# A nanobody against a Mesorhizobium DUF982 protein

The target was a DUF982 domain-containing protein from an unclassified Mesorhizobium.

Target sequence: MDHAHAISLVTMARHAWLNGFPITADVYMRQALRCANRLRDGRYKRQIFVIRNKMRPRVAAALSPSPVGV

Starting nanobody, numbered sequentially along the chain: QVQLVESGGGLVQPGGSLRLSCVDSRSISSNYFRNWYRQAPGKERELVAALLPSGSTVYADSVKGRFTISRDNAKNTVYLQMRDLKPEDTAVYYCNLLDAYSGRPSPWGQGTQVTVSS

Computed backbone of the complex, before any changes:
Amino acid sequence: MDHAHAISLVTMARHAWLNGFPITADVYMRQALRCANRLRDGRYKRQIFVIRNKMRPRVAAALSPSPVGV
Amino acid sequence: QVQLVESGGGLVQPGGSLRLSCVDSRSISSNYFRNWYRQAPGKERELVAALLPSGSTVYADSVKGRFTISRDNAKNTVYLQMRDLKPEDTAVYYCNLLDAYSGRPSPWGQGTQVTVSS
Repeated sequence: MDHAHAISLVTMARHAWLNGFPITADVYMRQALRCANRLRDGRYKRQIFVIRNKMRPRVAAALSPSPVGV
Repeated sequence: QVQLVESGGGLVQPGGSLRLSCVDSRSISSNYFRNWYRQAPGKERELVAALLPSGSTVYADSVKGRFTISRDNAKNTVYLQMRDLKPEDTAVYYCNLLDAYSGRPSPWGQGTQVTVSS
């Protein structure tokens, strides 16, 4: 239960995001959010929410199959 | 179905070394994020090291310079080489794969115990 673990998860999310894996980036961000909740760090929790909200359109697009051949 | 088995743990003195292995019973493609986590008694499971599909690596600050994650594709094995072990490294160590595109995790295995004590 410390900030170092949450920071490591956000770092992995950033690497996944920059390498074109938005769904996996959000998986790491959800883990970071759970860690921030346990730390009771309201400011850090809000930062994670803001980042995830910015990620949402690309994550949602990646979860929705493109219409192909229909 | 991906099935992972961790091994290589044990009792070691401070300053010692261990190499953990994680074997997939089926072939693993290059499209996984490969992670090592650990869980100390009474604590939450934490990320220790990760190997990206690109081959890039990420380490928790507490283990940087001491731990090395690697893979052997021919053996479908992910390794965690641990050096300069400290009592605070005592935990059950787990490997986990995330599908690079879907983020779907592998099931958790039983883990392998690492105990660092004099």

All structures and binding effects described here were computed, and none was measured.

## Positions in CDR3 and CDR1

The first variant, p.Ser102Thr in CDR3, left predicted binding unchanged. The binder's Ser102 only grazed target Ile23 and Thr24, and threonine did the same. Its extra methyl group apparently found nothing useful to cover, and the starting design remained the baseline.

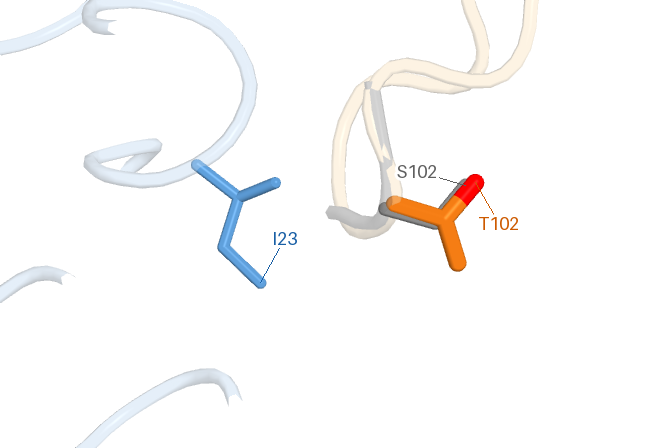
The p.Ser102Thr replacement beside target Ile23, with the old side chain gray, the new one orange and the target blue. Only one of the repeated predictions is pictured each time, with dashes for its possible hydrogen bonds; some don't hold up in repeat predictions, and the text doesn't count them.

In CDR1, p.Ile28Thr ranked about level with the baseline and was not kept. Neither side chain made a lasting contact with the target, which probably explains why exchanging a hydrophobic residue for a smaller, polar one mattered so little.

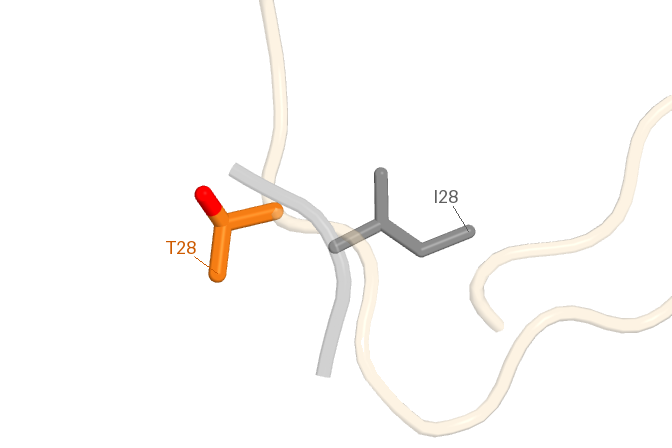
The p.Ile28Thr replacement, with no target residue near enough to be drawn.

With p.Ser102Asp, predicted affinity again held steady, and serine stayed. Aspartate brushed target Ile23 but no longer reached Thr24. The tolerance of a negative charge suggested that this binder position was largely exposed to solvent.

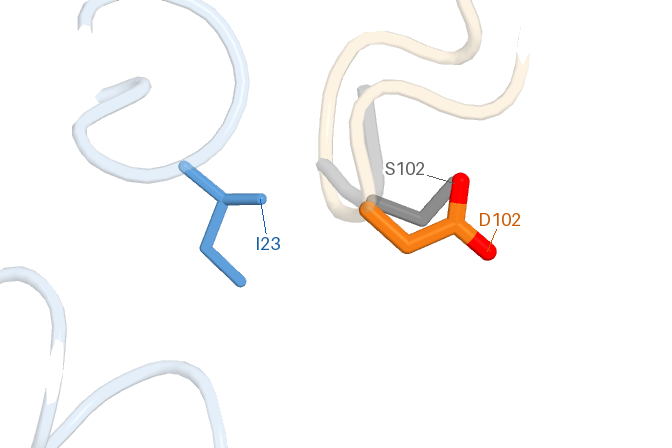
The p.Ser102Asp replacement near target Ile23.

## The surface around target Met12

Predicted binding was reduced by p.Leu52Lys in CDR2. The binder's leucine had rested against target Met12 and His15, whereas the lysine variant could not be placed reliably on the target. Its contacts were therefore unknown, but a flexible, charged side chain was plausibly a poor substitute for a compact nonpolar one. Leucine was retained.

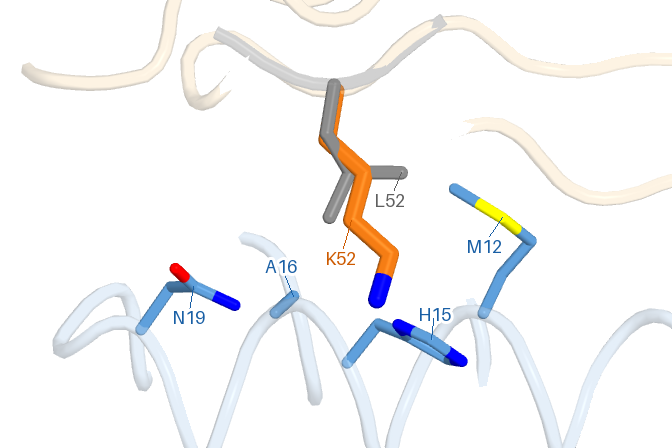
The p.Leu52Lys variant overlaid on the baseline pose, with target Met12, His15, Ala16 and Asn19.

The CDR1 variant p.Phe33Val also came out behind in the prediction and was dropped. The binder's Phe33 had spanned a largely nonpolar patch formed by target Met12, Ala16, Phe21, Thr24 and Tyr28. No dependable binding geometry emerged with valine, which is hydrophobic but was probably too short to cover that surface.

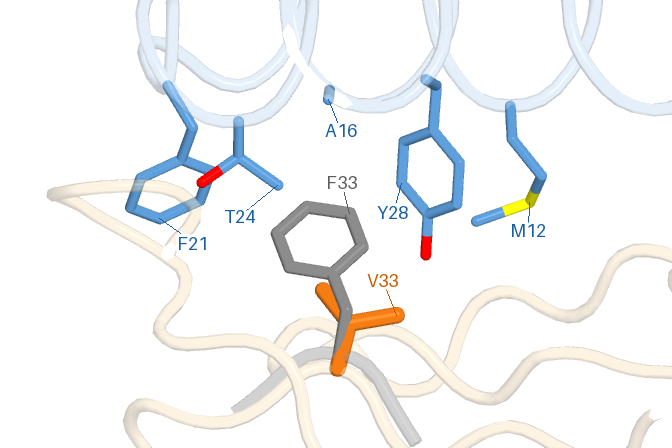
The p.Phe33Val variant overlaid on the baseline pose, with target Met12, Ala16, Phe21, Thr24 and Tyr28.

Predicted affinity fell sharply with p.Ala50Asp in CDR2, so the baseline stood. The binder's alanine had lain against target Met12, and the aspartate variant had no well-defined placement. Burying a carboxylate beside methionine would strip away its water without supplying a compensating charge, a likely source of the penalty.

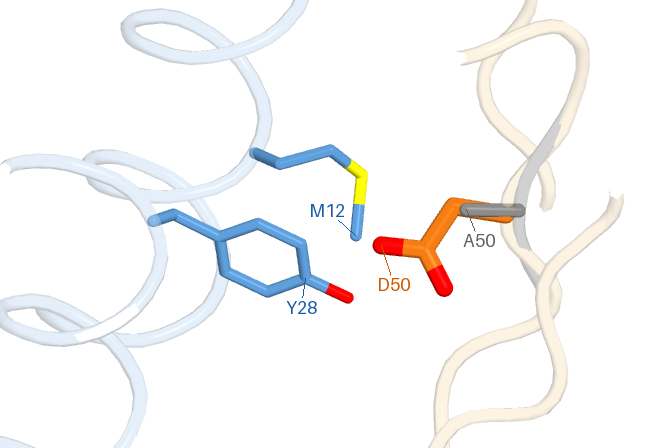
The p.Ala50Asp variant overlaid on the baseline pose, with target Met12 and Tyr28.

## Along CDR3 and CDR2

The variant p.Ser102Pro ranked worse and was set aside. Serine had made only glancing contact with target Ile23 and Thr24, yet proline left the modelled complex uncertain. Since threonine and aspartate had been tolerated, the backbone was the likelier problem. Proline restricts its geometry and removes an amide hydrogen, and the binder's nearby Asp99, Ala100 and Gly103 all formed backbone hydrogen bonds to target Thr24.

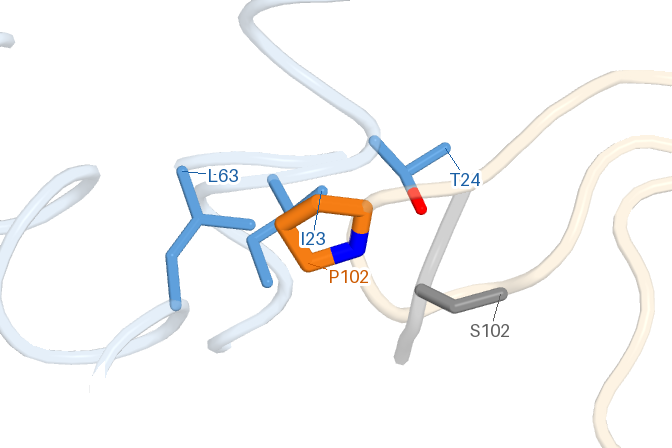
The p.Ser102Pro variant overlaid on the baseline pose, with target Ile23, Thr24 and Leu63.

In CDR2, p.Ser54Arg made no appreciable difference to predicted binding and was not adopted. Arginine, like serine, merely skimmed target Asn19, so its length and charge found no firm partner. Elsewhere, the binder's Asn35 lost its packing against target Tyr28, without evident cost.

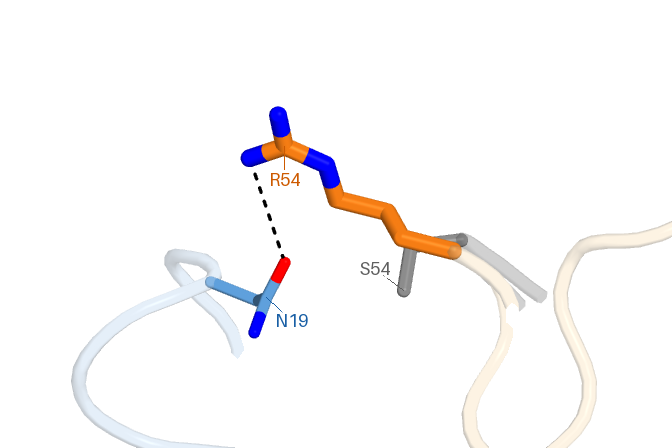
The p.Ser54Arg replacement beside target Asn19.

Predicted binding was improved by p.Ala50Met, which became the new baseline. Where alanine had touched only target Met12, methionine also reached Tyr28. Its long, flexible, nonpolar side chain seemed to fill space that alanine had left open.

The neighbouring contacts shifted as well. The binder's Leu47 gained packing against target Met12 and Tyr28 but lost its backbone hydrogen bond to His5. Binder Phe33 and Leu52 gave up contact with target Met12, and Leu52 picked up Asn19. The benefit may thus have come from repacking across the whole patch.

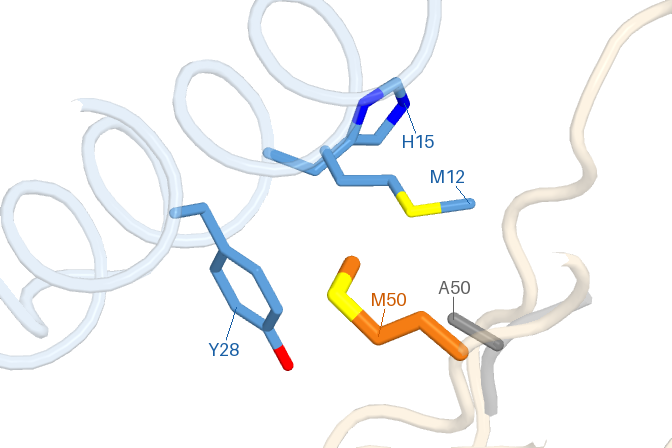
The p.Ala50Met replacement among target Met12, His15 and Tyr28.

On this baseline, p.Tyr101Lys in CDR3 left predicted affinity about the same, and tyrosine was kept. The binder's aromatic ring had leaned on target Phe21, while lysine only brushed Ile23 and Thr24. A backbone hydrogen bond between binder Asp61 and target Ser8 also disappeared. The aromatic contact appeared to be dispensable.

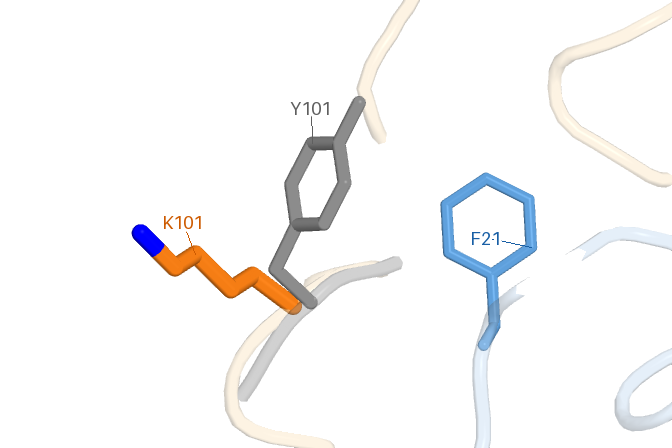
The p.Tyr101Lys replacement near target Phe21.

## CDR2 near target His15 and Met12

The variant p.Leu52His came out far behind in the prediction and was discarded. The binder's leucine now lay against target His15 and Asn19, and with histidine no convincing complex was obtained. Together with the lysine result, this suggested a preference for an aliphatic side chain here, even though the target residues opposite were polar.

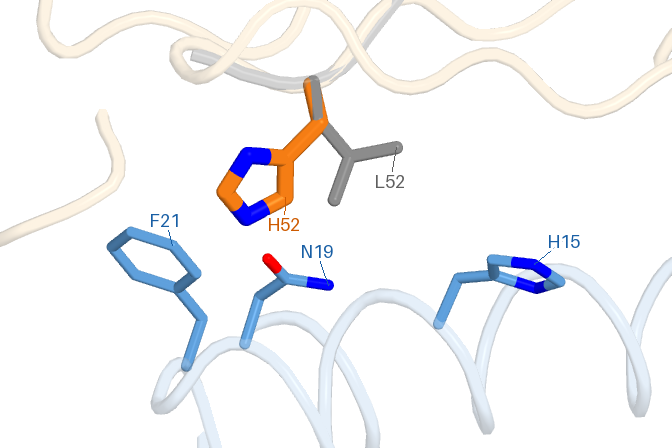
The p.Leu52His variant overlaid on the baseline pose, with target His15, Asn19 and Phe21.

Predicted affinity rose with p.Tyr59Ser in CDR2, which joined Met50 in the baseline. Both tyrosine and serine made only marginal contact with target Met12, so direct contacts did not explain the gain. The backbone hydrogen bond from binder Leu47 to target His5 returned, however, and the smaller residue may have let the nearby framework settle differently.

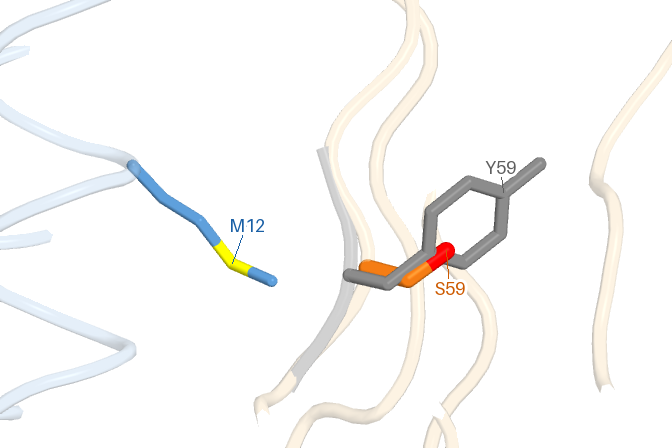
The p.Tyr59Ser replacement near target Met12.

## Facing target Thr24 and Tyr28

In CDR3, p.Gly103Val ranked far worse, and glycine remained. In this baseline, the binder's Gly103 lay lightly against target Ile23, Thr24 and Val27. The valine variant could not be positioned with any certainty. A branched side chain may have crowded the target helix or prevented a loop conformation available to glycine.

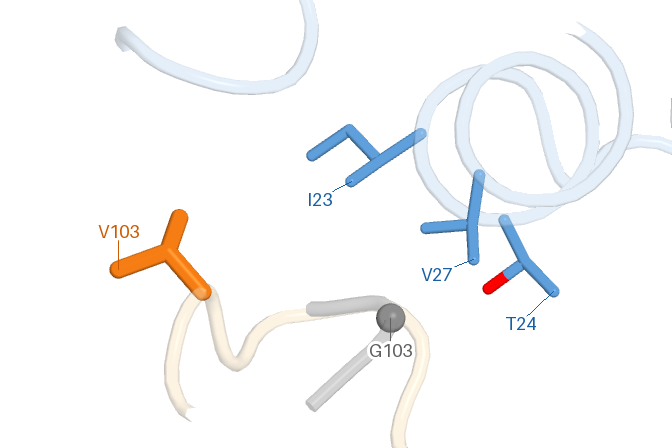
The p.Gly103Val variant overlaid on the baseline pose, with target Ile23, Thr24 and Val27.

Predicted binding was greatly reduced by p.Phe33His, which was also rejected. The binder's phenylalanine had covered target Ala16, Phe21, Thr24 and Tyr28, while histidine yielded no trustworthy arrangement. Valine had offered hydrophobicity without size, and histidine offered a ring that was smaller and more polar. The patch appeared to need both bulk and nonpolar character.

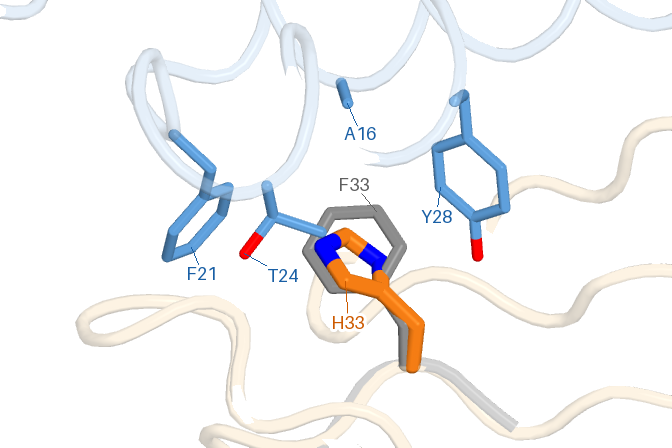
The p.Phe33His variant overlaid on the baseline pose, with target Ala16, Phe21, Thr24 and Tyr28.

With the reversion p.Met50Ala, predicted affinity fell steeply. Alanine still touched target Met12 but could not reach Tyr28. Binder Leu47 also lost Tyr28, and Leu52 lost target Asn19, although Phe33 regained Met12. This undid much of the earlier repacking and supported the value of Met50, which stayed in the baseline.

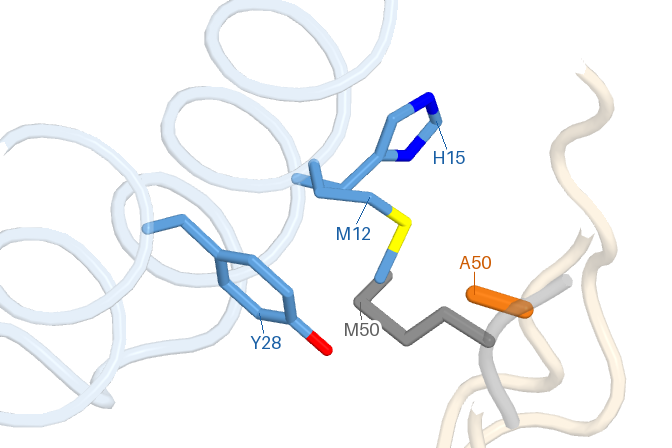
The p.Met50Ala replacement among target Met12, His15 and Tyr28.

Tried again with Ser59 now present, p.Tyr101Lys came out ahead in the prediction and was adopted. As before, the binder traded tyrosine's packing on target Phe21 for lysine's faint contact with Ile23 and Thr24. Binder Glu44 also lost contact with target Met1. These changes did not account for the gain. Because the same replacement had been neutral earlier, its effect may have depended on Ser59 or partly reflected variation between predictions.

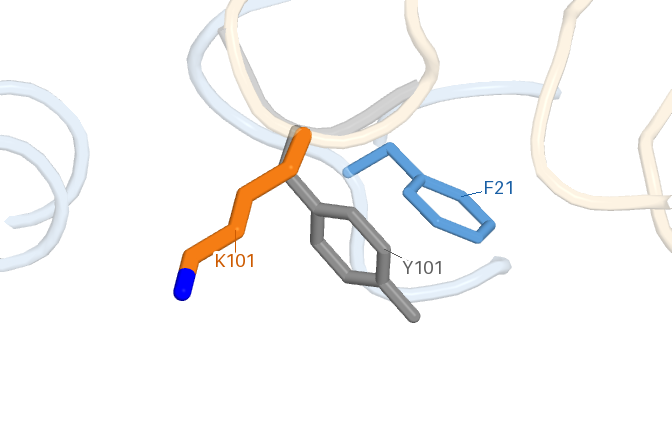
The p.Tyr101Lys replacement in the Ser59 background, near target Phe21.

## The interface as a whole

The best design overall was p.Ala50Met/p.Tyr59Ser/p.Tyr101Lys. It ranked far better than the starting nanobody, and its interface was predicted with moderate confidence.

Final sequence: QVQLVESGGGLVQPGGSLRLSCVDSRSISSNYFRNWYRQAPGKERELVAMLLPSGSTVSADSVKGRFTISRDNAKNTVYLQMRDLKPEDTAVYYCNLLDAKSGRPSPWGQGTQVTVSS

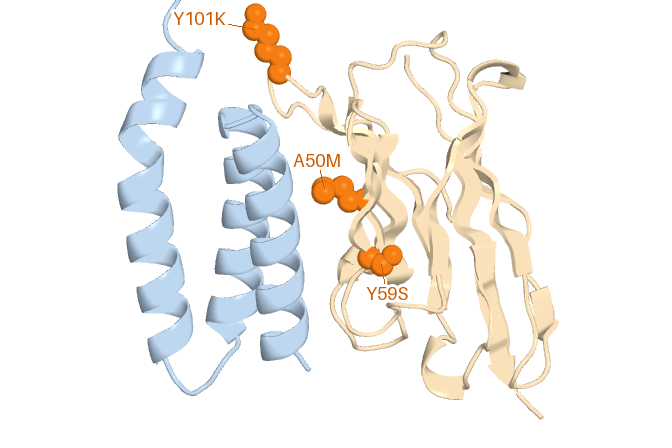
The final complex, with the target pale blue, the binder pale orange and the side chains that differ from the start shown as orange spheres.

The predictions favored nonpolar coverage of the target's helical surface around Met12 and Tyr28 and of the adjacent loop residue Phe21. On the binder, this meant a large hydrophobic ring at position 33, a long nonpolar side chain such as methionine at 50, and leucine at 52 against target His15 and Asn19. Binder Leu47, Val58 and Leu98 extended the packing, although they were never varied.

Polar contacts, likewise untested, completed the modelled interface. Binder Asn35 hydrogen-bonded to target Tyr28 and binder Tyr37 to target Gln31, while binder Glu44 formed a salt bridge with target Arg38. The backbone of binder Asp99 and Ala100 hydrogen-bonded to target Thr24.

Binder positions 28, 54 and 102 accepted polar replacements without predicted gain. Serine at 59 and lysine at 101 were favored in the final combination, for less clear reasons. The predictions argued against charged or polar replacements at binder positions 33, 50 and 52, against smaller side chains at 33 and 50, and against proline at 102 or a branched residue such as valine in place of Gly103.